Q: The target is a CBS domain-containing protein from bacteria, possibly just one domain of it. Its sequence is: MKVADMMTENPSTIEPNDTIGQADEIMNQEDIRQLPVVEGTELVGIITDRDIRSFLSGRLFGTPEEREKAMNTKVATVMTSKPVSLSPDDELRDALELLIEEKVGGIPVVDEEERLVGIITYVDMLRHFLERWQGE
The binder is a nanobody of 118 residues. Its starting sequence is: QVQLVESGGGLVQAGGSLRLSCAASGSSISDYNLGWYRQAPGKQRDFLAVISYVGITEYADSVKGRFTISRDNAKNTAYLQMNSLKVEDTAVYYCAAGRGPFFEGGYWGQGTQVTVSS

Predicted structure:
Amino acid sequence: MKVADMMTENPSTIEPNDTIGQADEIMNQEDIRQLPVVEGTELVGIITDRDIRSFLSGRLFGTPEEREKAMNTKVATVMTSKPVSLSPDDELRDALELLIEEKVGGIPVVDEEERLVGIITYVDMLRHFLERWQGE
Amino acid sequence: QVQLVESGGGLVQAGGSLRLSCAASGSSISDYNLGWYRQAPGKQRDFLAVISYVGITEYADSVKGRFTISRDNAKNTAYLQMNSLKVEDTAVYYCAAGRGPFFEGGYWGQGTQVTVSS
């Protein structure tokens, strides 16, 4: 069982110079919790709803305008840079081990040229095992 | 691992300038985000500036236009150019390096004192 068999292909992405407000909007509209950050097709980072929440929770807002200004912060300054990634040809077991060890909700999948090709999440892993259990 | 040492602090008159350096050793900083923070006595540590490993910068409003962060990956060094210094800029200044948001799991220097006199 390979990562490519279970990954979400062509995930939604964001760019480093985009804002965390744009990232939050995409995550809300698509009901996802993490976004790979790309320059062109090259993976450069990952940003999560938790990263945005942690950024905002450390700040006091007296007005809606102050919150809006914070939401204009660039993704590159909030994201996790150089994230751990997988290959489509990696074993599904390797993805499971990495999700557990890194304590992350999803891992970007890149090809041999470091181009983003997918993302694999805890939900993908749980769906796989649920389907296997039901087939028994 | 990465060890960070700040230098270039000291006493300066208001309106003056200082350039802080943050020399890294142990590993290359080319893959790290680099940042500057400061802490005045009795206050929380304040964010000042960050430069991502892809070269994107962000500044706190209180220093925007006066401070400039830069990096020289070949010298394994980060810089903070501080212009138009005010008495309120008096603090211990810290350099940070990391890959995580807000330098979680990252490395911090021991700090350098900057004192701005009127």
């Amino acid at each position: 069982m390979k990562v490519a068999d279970m990954m979400t292909e062509n995930p939604s992405t964001i760019e480093p110079n985009d804002t965390i407000g744009q990232a939050d909007e995409i995550m809300n509209q698509e009901d996802i919790r993490q976004l790979p950050v790309v320059e062109g097709t090259e993976l450069v980072g990952i940003i999560t709803d938790r990263d945005i929440r942690s950024f905002l929770s450390g700040r006091l807002f007296g007005t809606p305008e102050e919150r809006e200004k914070a939401m204009n912060t660039k993704v590159a300054t909030v994201m996790t840079s150089k994230p751990v990634s997988l290959s489509p040809d990696d074993e599904l077991r390797d993805a499971l081990e990495l999700l557990i060890e890194e304590k992350v909700g999803g891992i970007p999948v890149v090809d041999e040229e470091e181009r983003l090709v997918g993302i694999i999440t805890y939900v993908d892993m749980l769906r796989h095992f649920l389907e296997r259990w039901q087939g028994e | 691992q990465v060890q960070l040492v700040e230098s270039g602090g000291g006493l300066v008159q208001a309106g003056g300038s200082l350039r802080l350096s943050c020399a890294a050793s142990g590993s290359s900083i080319s893959d790290y985000n680099l940042g500057w923070y400061r802490q005045a006595p009795g206050k929380q540590r304040d964010f000042l500036a960050v430069i991502s490993y892809v070269g994107i910068t962000e500044y706190a409003d209180s220093v925007k236009g006066r401070f400039t962060i830069s990096r020289d990956n070949a010298k394994n060094t980060a810089y903070l150019q501080m212009n138009s210094l005010k008495v309120e800029d008096t603090a211990v200044y810290y350099c940070a390096a990391g890959r995580g948001p807000f330098f979680e799991g990252g490395y911090w220097g021991q700090g350098t004192q900057v004192t701005v006199s009127s």
How does this starting design sit on the target?

A: Nobody can say with any assurance. The modelled complex gives no trustworthy placement, so the baseline begins without a reliable list of contacts. Its three binding loops offer a mixture of chemistry: D31 and N33 in CDR1; V50, S52, Y53, V54 and I56 in CDR2; R99, G100 and F102 in CDR3. Everything said here about poses and binding comes from computer prediction; none of it has been measured.

Q: Take R99Y first. R99 is in CDR3, and its contacts are unknown in the starting model. Give a verdict on this replacement: tighter, looser, or same binding?

A: Looser, by prediction. The baseline stays as it is. Y99 swaps a long, positively charged side chain for a neutral aromatic one, but the mutant has no dependable placement either, so contacts can't explain the loss.

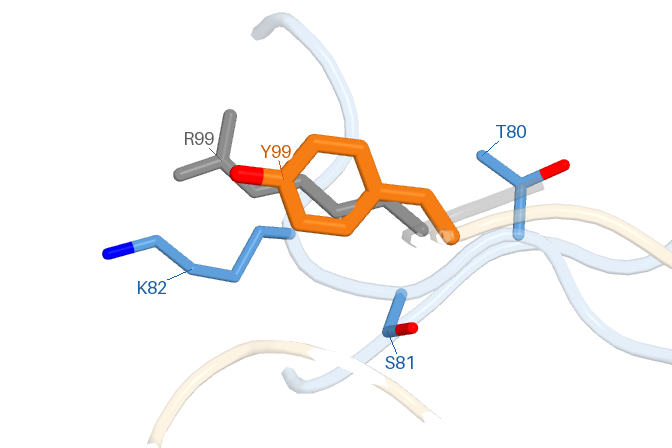
Close-up of R99Y, with the old side chain in gray, the new one in orange and target residues T80, S81 and K82 in blue. Only one of the repeated predictions is pictured each time, with dashes for its possible hydrogen bonds; a bond that most other predictions lack is treated as absent in the text.

Q: Now Y53N+V54N+R99L, two replacements in CDR2 and one in CDR3. The old residues again have no reliable contacts. Would this mutant outcompete the baseline for the target?

A: No, plausibly it would lose, so the baseline is kept. Two asparagines replace an aromatic and an aliphatic side chain, while leucine removes the charge at 99. The pose remains uncertain, and the three effects can't be separated.

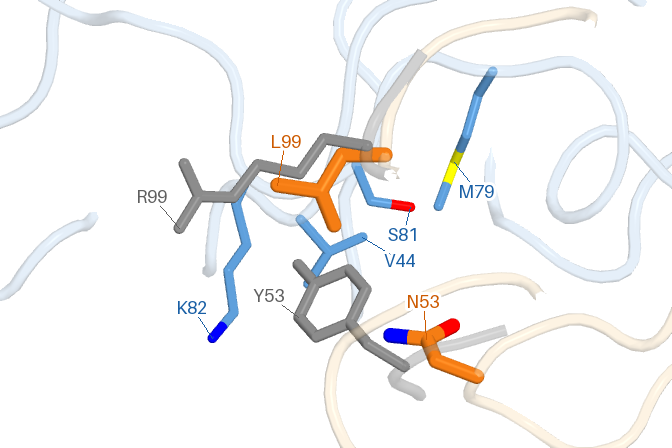
Close-up of R99L and Y53N, with target residues V44, M79, S81 and K82.

Q: Next is Y53N+F102G, which trims one aromatic in CDR2 and another in CDR3. Neither has a known partner in the baseline. State how this alters the interaction between the binder and the target.

A: It is predicted to leave the interaction about unaltered, and the baseline doesn't change. Contacts do appear in this model: the side chain of N53 hydrogen-bonds to the backbone of the target's V44 and lies against the target's S81. G102 has no steady partner. Perhaps a gain at one position offsets a loss at the other, but this mutant alone can't show that.

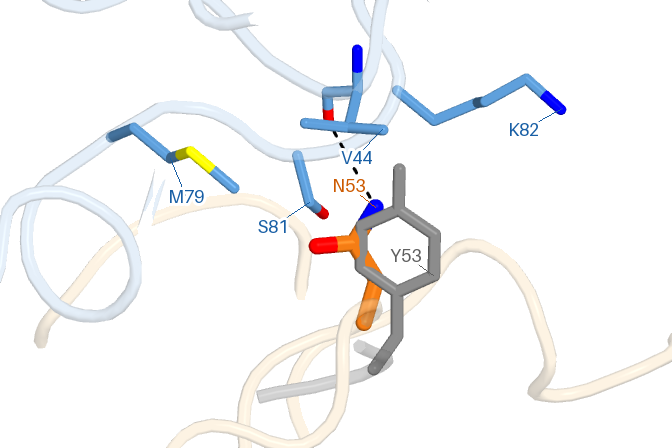
Close-up of Y53N, with target residues V44, M79, S81 and K82.

Q: Then try Y53N by itself, on the same baseline, where Y53 still has no dependable contact. Were the binder to carry it, how would it fare against the target relative to the baseline?

A: Likely worse than the baseline, which is retained. The asparagine contacts seen in the previous mutant are not reliably modelled here. Set beside that mutant, this suggests F102G makes up for a cost of Y53N in this background, though the contacts don't reveal how.

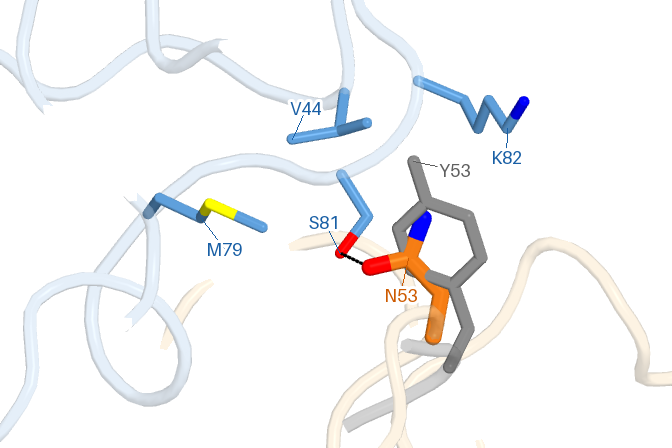
Close-up of Y53N, with target residues V44, M79, S81 and K82.

Q: Consider V50S+Y53Q+I56D, three replacements in CDR2, again with no known contacts for the old residues. Tighter, looser, or same binding?

A: Looser, on the computed ranking, and the baseline stands. All three changes make the loop more polar, and I56D adds a negative charge. Losing greasy surface may be part of the problem, but with no trustworthy pose that is only an inference, and no single replacement can be blamed.

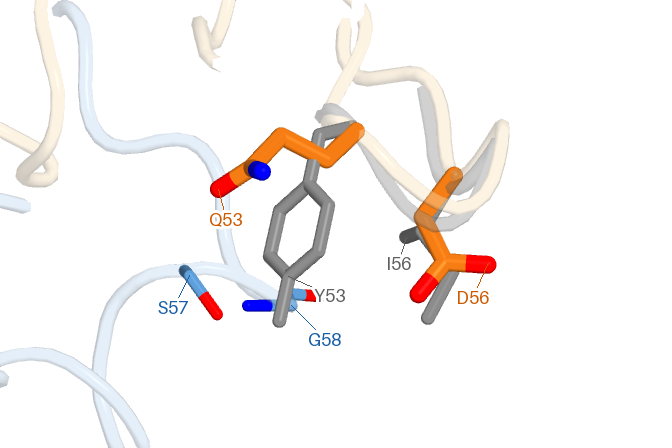
Close-up of Y53Q and I56D, with the old binder laid onto the new pose and target residues S57 and G58 drawn.

Q: Turn to CDR1 with N33H. N33 has no reliable contact in the baseline. Would this mutant outcompete the baseline?

A: Yes, plausibly it would, and by a large margin. N33H is carried forward as the new baseline. The side chain of H33 hydrogen-bonds to the backbone of the target's M79. Histidine is larger than asparagine yet still polar, which may help it reach that partner. The pose is now clear enough to read: CDR2 runs along the target's K74, A76 and T77, while CDR1 and CDR3 meet its S81.

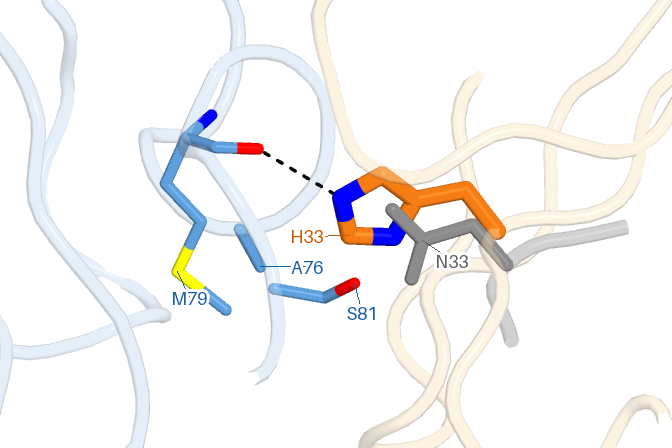
Close-up of N33H, with target residues A76, M79 and S81.

Q: With H33 in place, test I56V+R99Y. I56 rests against the target's P16, N17, K74 and A76, and the backbone of R99 hydrogen-bonds to the backbone of its S81. How does this pair alter the interaction?

A: The interaction is predicted to be strongly diminished, so the H33 baseline remains. Neither V56 nor Y99 has a dependable placement. Valine is smaller than isoleucine and may cover less of the target, but R99Y changes at the same time, so the fault can't be assigned.

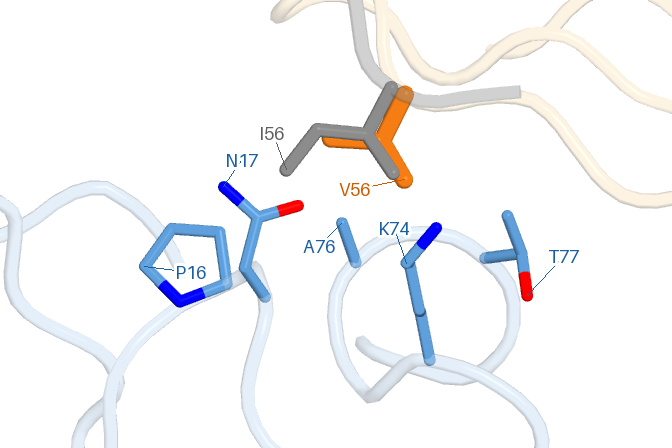
Close-up of I56V, with target residues P16, N17, K74, A76 and T77.

Q: What about R99Y+G100R? R99 has its backbone pairing with the target's S81, and G100 only grazes the target's M79 and T80. How would this mutant fare relative to the baseline?

A: Likely worse, and the baseline is unchanged. Y99 keeps the backbone pairing. R100 gains a salt bridge with the target's D51 and a hydrogen bond to its T80, but it also lies near the target's R50, which carries the same charge. Meanwhile, the binder's Y53 loses its contact with the target's K82. Repulsion from R50 may cancel some of what R100 gains, though R99Y could share the blame.

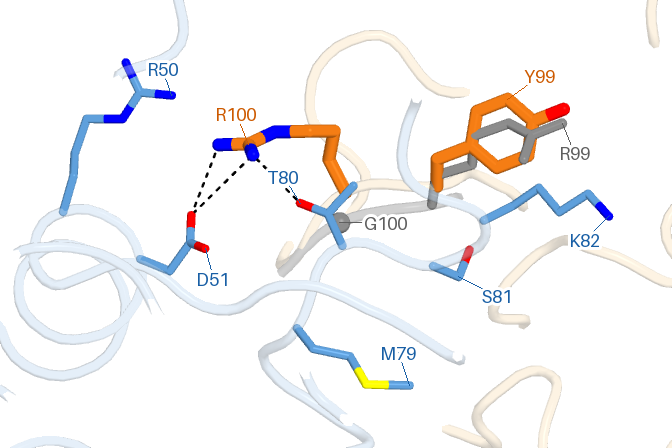
Close-up of R99Y and G100R, with target residues R50, D51, M79, T80, S81 and K82.

Q: Now D31N+V50Q. The backbone of D31 hydrogen-bonds to the target's S81 and the residue lies against the target's K82, while V50 rests on the target's T77. Verdict: tighter, looser, or same?

A: Much looser, in the predictions; the baseline holds. Neither new residue has a reliable placement. N31 lacks the negative charge that suits a lysine neighbour, and Q50 is polar where valine was greasy. Either change could contribute, and the pair doesn't say which matters more.

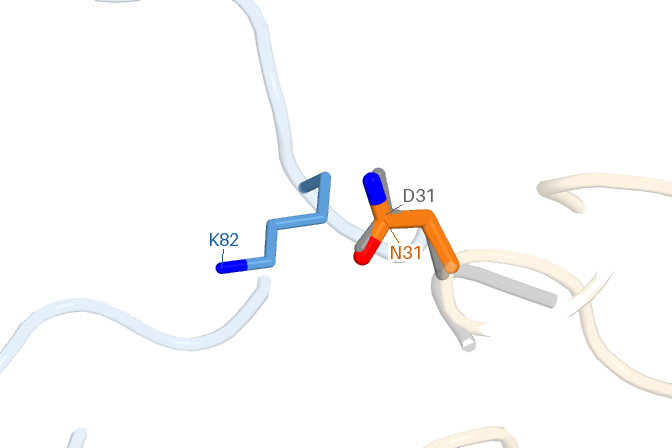
Close-up of D31N, with target residue K82.

Q: Try R99Y alone on the H33 baseline, where R99 makes that backbone pairing with the target's S81. Would the mutant outcompete the baseline?

A: No, plausibly it would lose, and by a wide margin. The baseline stays. The placement of Y99 is no longer dependable. The contact known for R99 runs through the backbone, which tyrosine also has, so the contacts alone don't account for such a large drop.

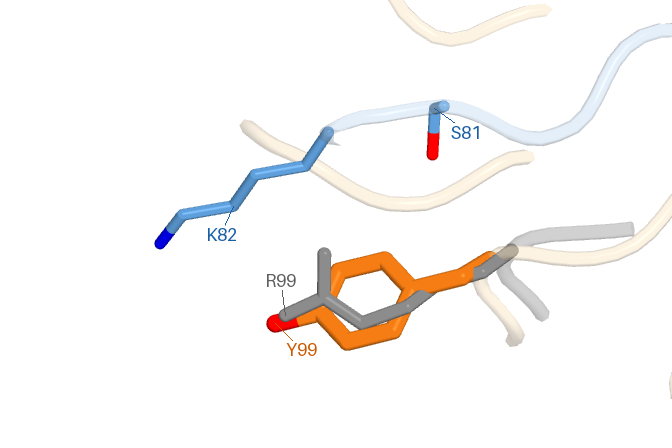
Close-up of R99Y, with target residues S81 and K82.

Q: Combine three replacements: Y53N+I56V+R99Y. Y53 hydrogen-bonds through its side chain to the backbone of the target's V44 and touches its V44, M79, S81 and K82. I56 covers the target's P16, N17, K74 and A76, and R99 pairs with its S81 through the backbone. How does this alter the interaction?

A: The interaction is predicted to be enhanced, and the triple mutant becomes the baseline. The side chain of N53 hydrogen-bonds to the backbone of the target's V44 and S81. V56 rests on the target's K74, A76 and T77. Y99 keeps its backbone pairing with S81, adds another backbone hydrogen bond there, and lies against K82. The binder's V54 now meets the target's P16, E39 and V44, although E58 gives up a hydrogen bond to the backbone of K74.

The comparison with I56V+R99Y is instructive: adding Y53N turns a large predicted loss into a gain. Asparagine is smaller than tyrosine, so it may leave Y99 more room near K82.

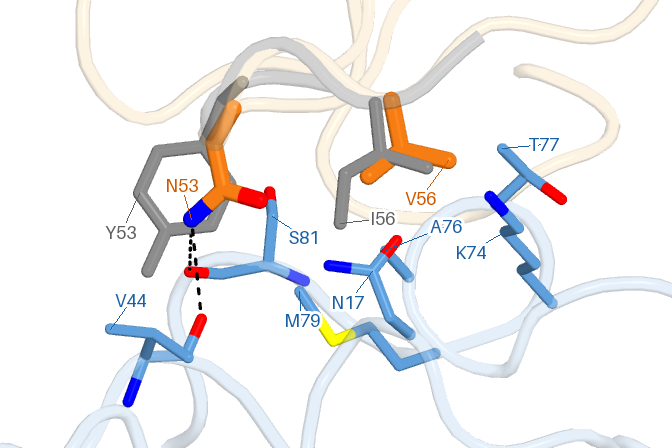
Close-up of I56V and Y53N, with target residues N17, V44, K74, A76, T77, M79 and S81.

Q: On this new baseline, consider Y99R+G100R. Y99 has its backbone hydrogen bonds to the target's S81 and its contact with K82; G100 just brushes the target's M79. How would the mutant fare?

A: Likely worse than the baseline, which is kept. R99 retains the backbone pairing, and its side chain hydrogen-bonds to the backbone of the target's K82. R100 makes only slight contact with the target's D51 and T80. The binder's H33 gains contact with M79, but N53 loses its hydrogen bond to S81. Bringing more positive charge towards K82 may be unfavourable, although the two arginines can't be judged separately here.

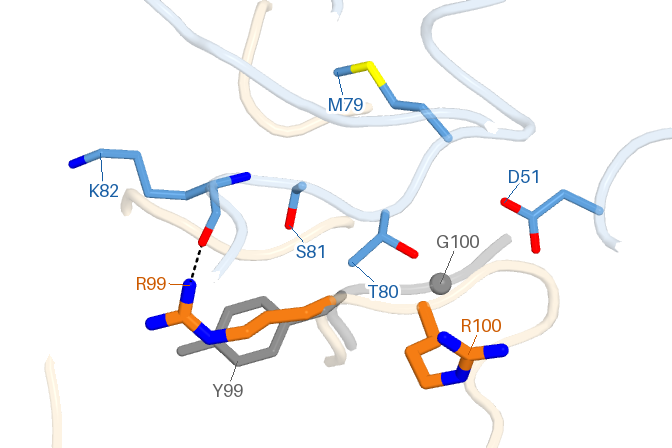
Close-up of Y99R and G100R, with target residues D51, M79, T80, S81 and K82.

Q: Next, H33N+V56I. H33 hydrogen-bonds to the backbone of the target's M79 and touches its S81, while V56 rests on the target's K74, A76 and T77. Tighter, looser, or same?

A: Much looser, as modelled, and the baseline survives. N33 makes only fleeting contact with the target's A76, M79 and S81, without the hydrogen bond. I56 still covers the target's P16, N17, K74 and A76. The lost histidine bond is the likelier culprit, in keeping with the earlier gain from N33H, but this pair doesn't prove it.

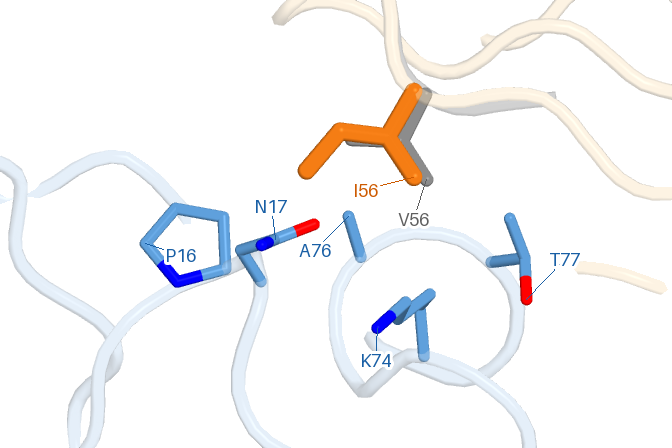
Close-up of V56I, with target residues P16, N17, K74, A76 and T77.

Q: Isolate Y99R, then. Y99 still has its backbone hydrogen bonds to the target's S81 and lies against K82. Would this mutant outcompete the baseline?

A: No, plausibly it would lose, so Y99 stays. R99 is hardly short of contacts: it keeps the backbone pairing, its side chain hydrogen-bonds to the backbone of the target's S81 and K82, and it touches K82. H33 also gains contact with M79. Against that, N53 loses its hydrogen bond to S81 and V56 loses T77. Placing arginine beside a lysine of like charge may add to the cost.

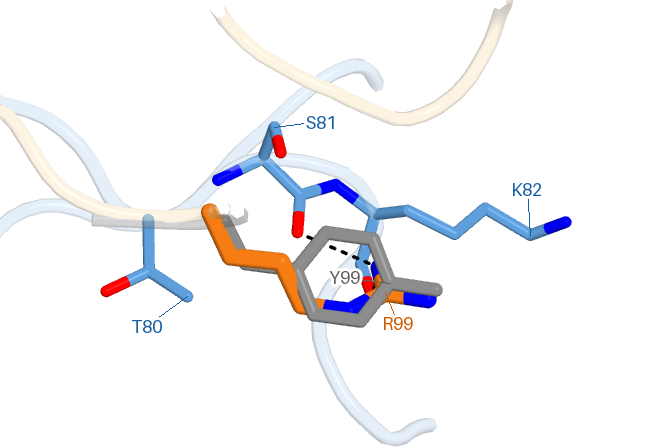
Close-up of Y99R, with target residues T80, S81 and K82.

Q: Finally for this baseline, S52A+F102G. S52 rests against the target's A76, and F102 against the target's S54 and F55. How does this pair alter the interaction?

A: The interaction is predicted to be enhanced, and both replacements are carried forward. A52 still lies against A76, G102 has no steady partner, and H33 gains contact with M79. Alanine may suit the nonpolar A76 better than serine does, but the pair leaves the credit undivided. The contacts don't show why losing F102's partners is tolerated.

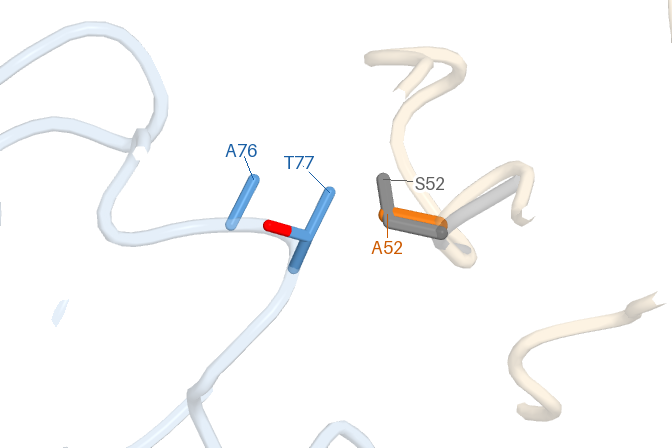
Close-up of S52A, with target residues A76 and T77.

Q: Which design is the overall best, and what does it carry?

A: This last mutant is, and it is predicted to bind far better than the starting design. It carries N33H+S52A+Y53N+I56V+R99Y+F102G, now with a confident modelled interface. Its sequence is: QVQLVESGGGLVQAGGSLRLSCAASGSSISDYHLGWYRQAPGKQRDFLAVIANVGVTEYADSVKGRFTISRDNAKNTAYLQMNSLKVEDTAVYYCAAGYGPGFEGGYWGQGTQVTVSS

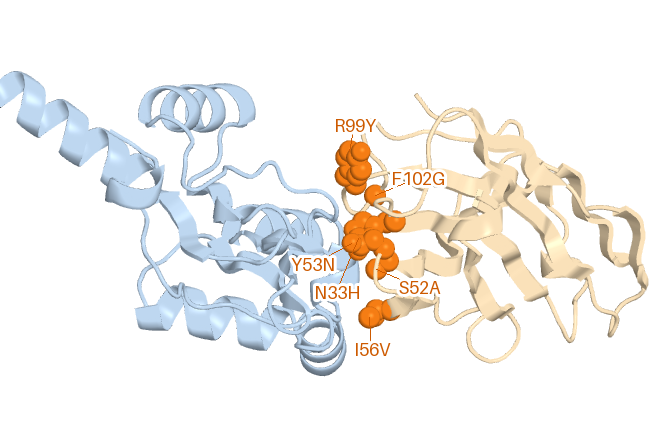
The whole final complex, with the target in pale blue, the binder in pale orange and the side chains that differ from the start as orange spheres.

Q: So what does this target want from a binder?

A: The predictions favor a binder that follows the target's stretch from K74 to K82 and reaches across to P16, E39 and V44. Position 33 has the clearest lesson: histidine, whose side chain bonds to the backbone of M79, is strongly preferred to asparagine.

In CDR2, small or greasy side chains fit best. V50 rests on T77, A52 on A76, V54 on P16, E39 and V44, and V56 on K74 and A76. Polar replacements at 50, 54 and 56 appear only in losing combinations, so they are best avoided, with some doubt about each one. Whether valine truly beats isoleucine at 56 is unsettled.

Positions 53 and 99 need to be chosen together. N53 can hydrogen-bond to the backbone of V44 and S81, yet Y53N alone looks harmful in the starting design. Y99 loses to arginine in the earlier backgrounds but wins once N53 and V56 are present. A replacement that fails alone may therefore deserve another try in new company.

Charge matters near the target's lysines. In the final model, the binder's D31 forms a salt bridge with K82 and D61 another with K69, so acidic groups look suitable there. The binder's K64 sits near K69 with like charge, a possible weak point that remains untested. Arginine at 100 appears only in losing pairs, which makes G100 the safer choice without proving arginine harmful. Glycine at 102 is favored in the final combination, so a bulky aromatic there seems unnecessary.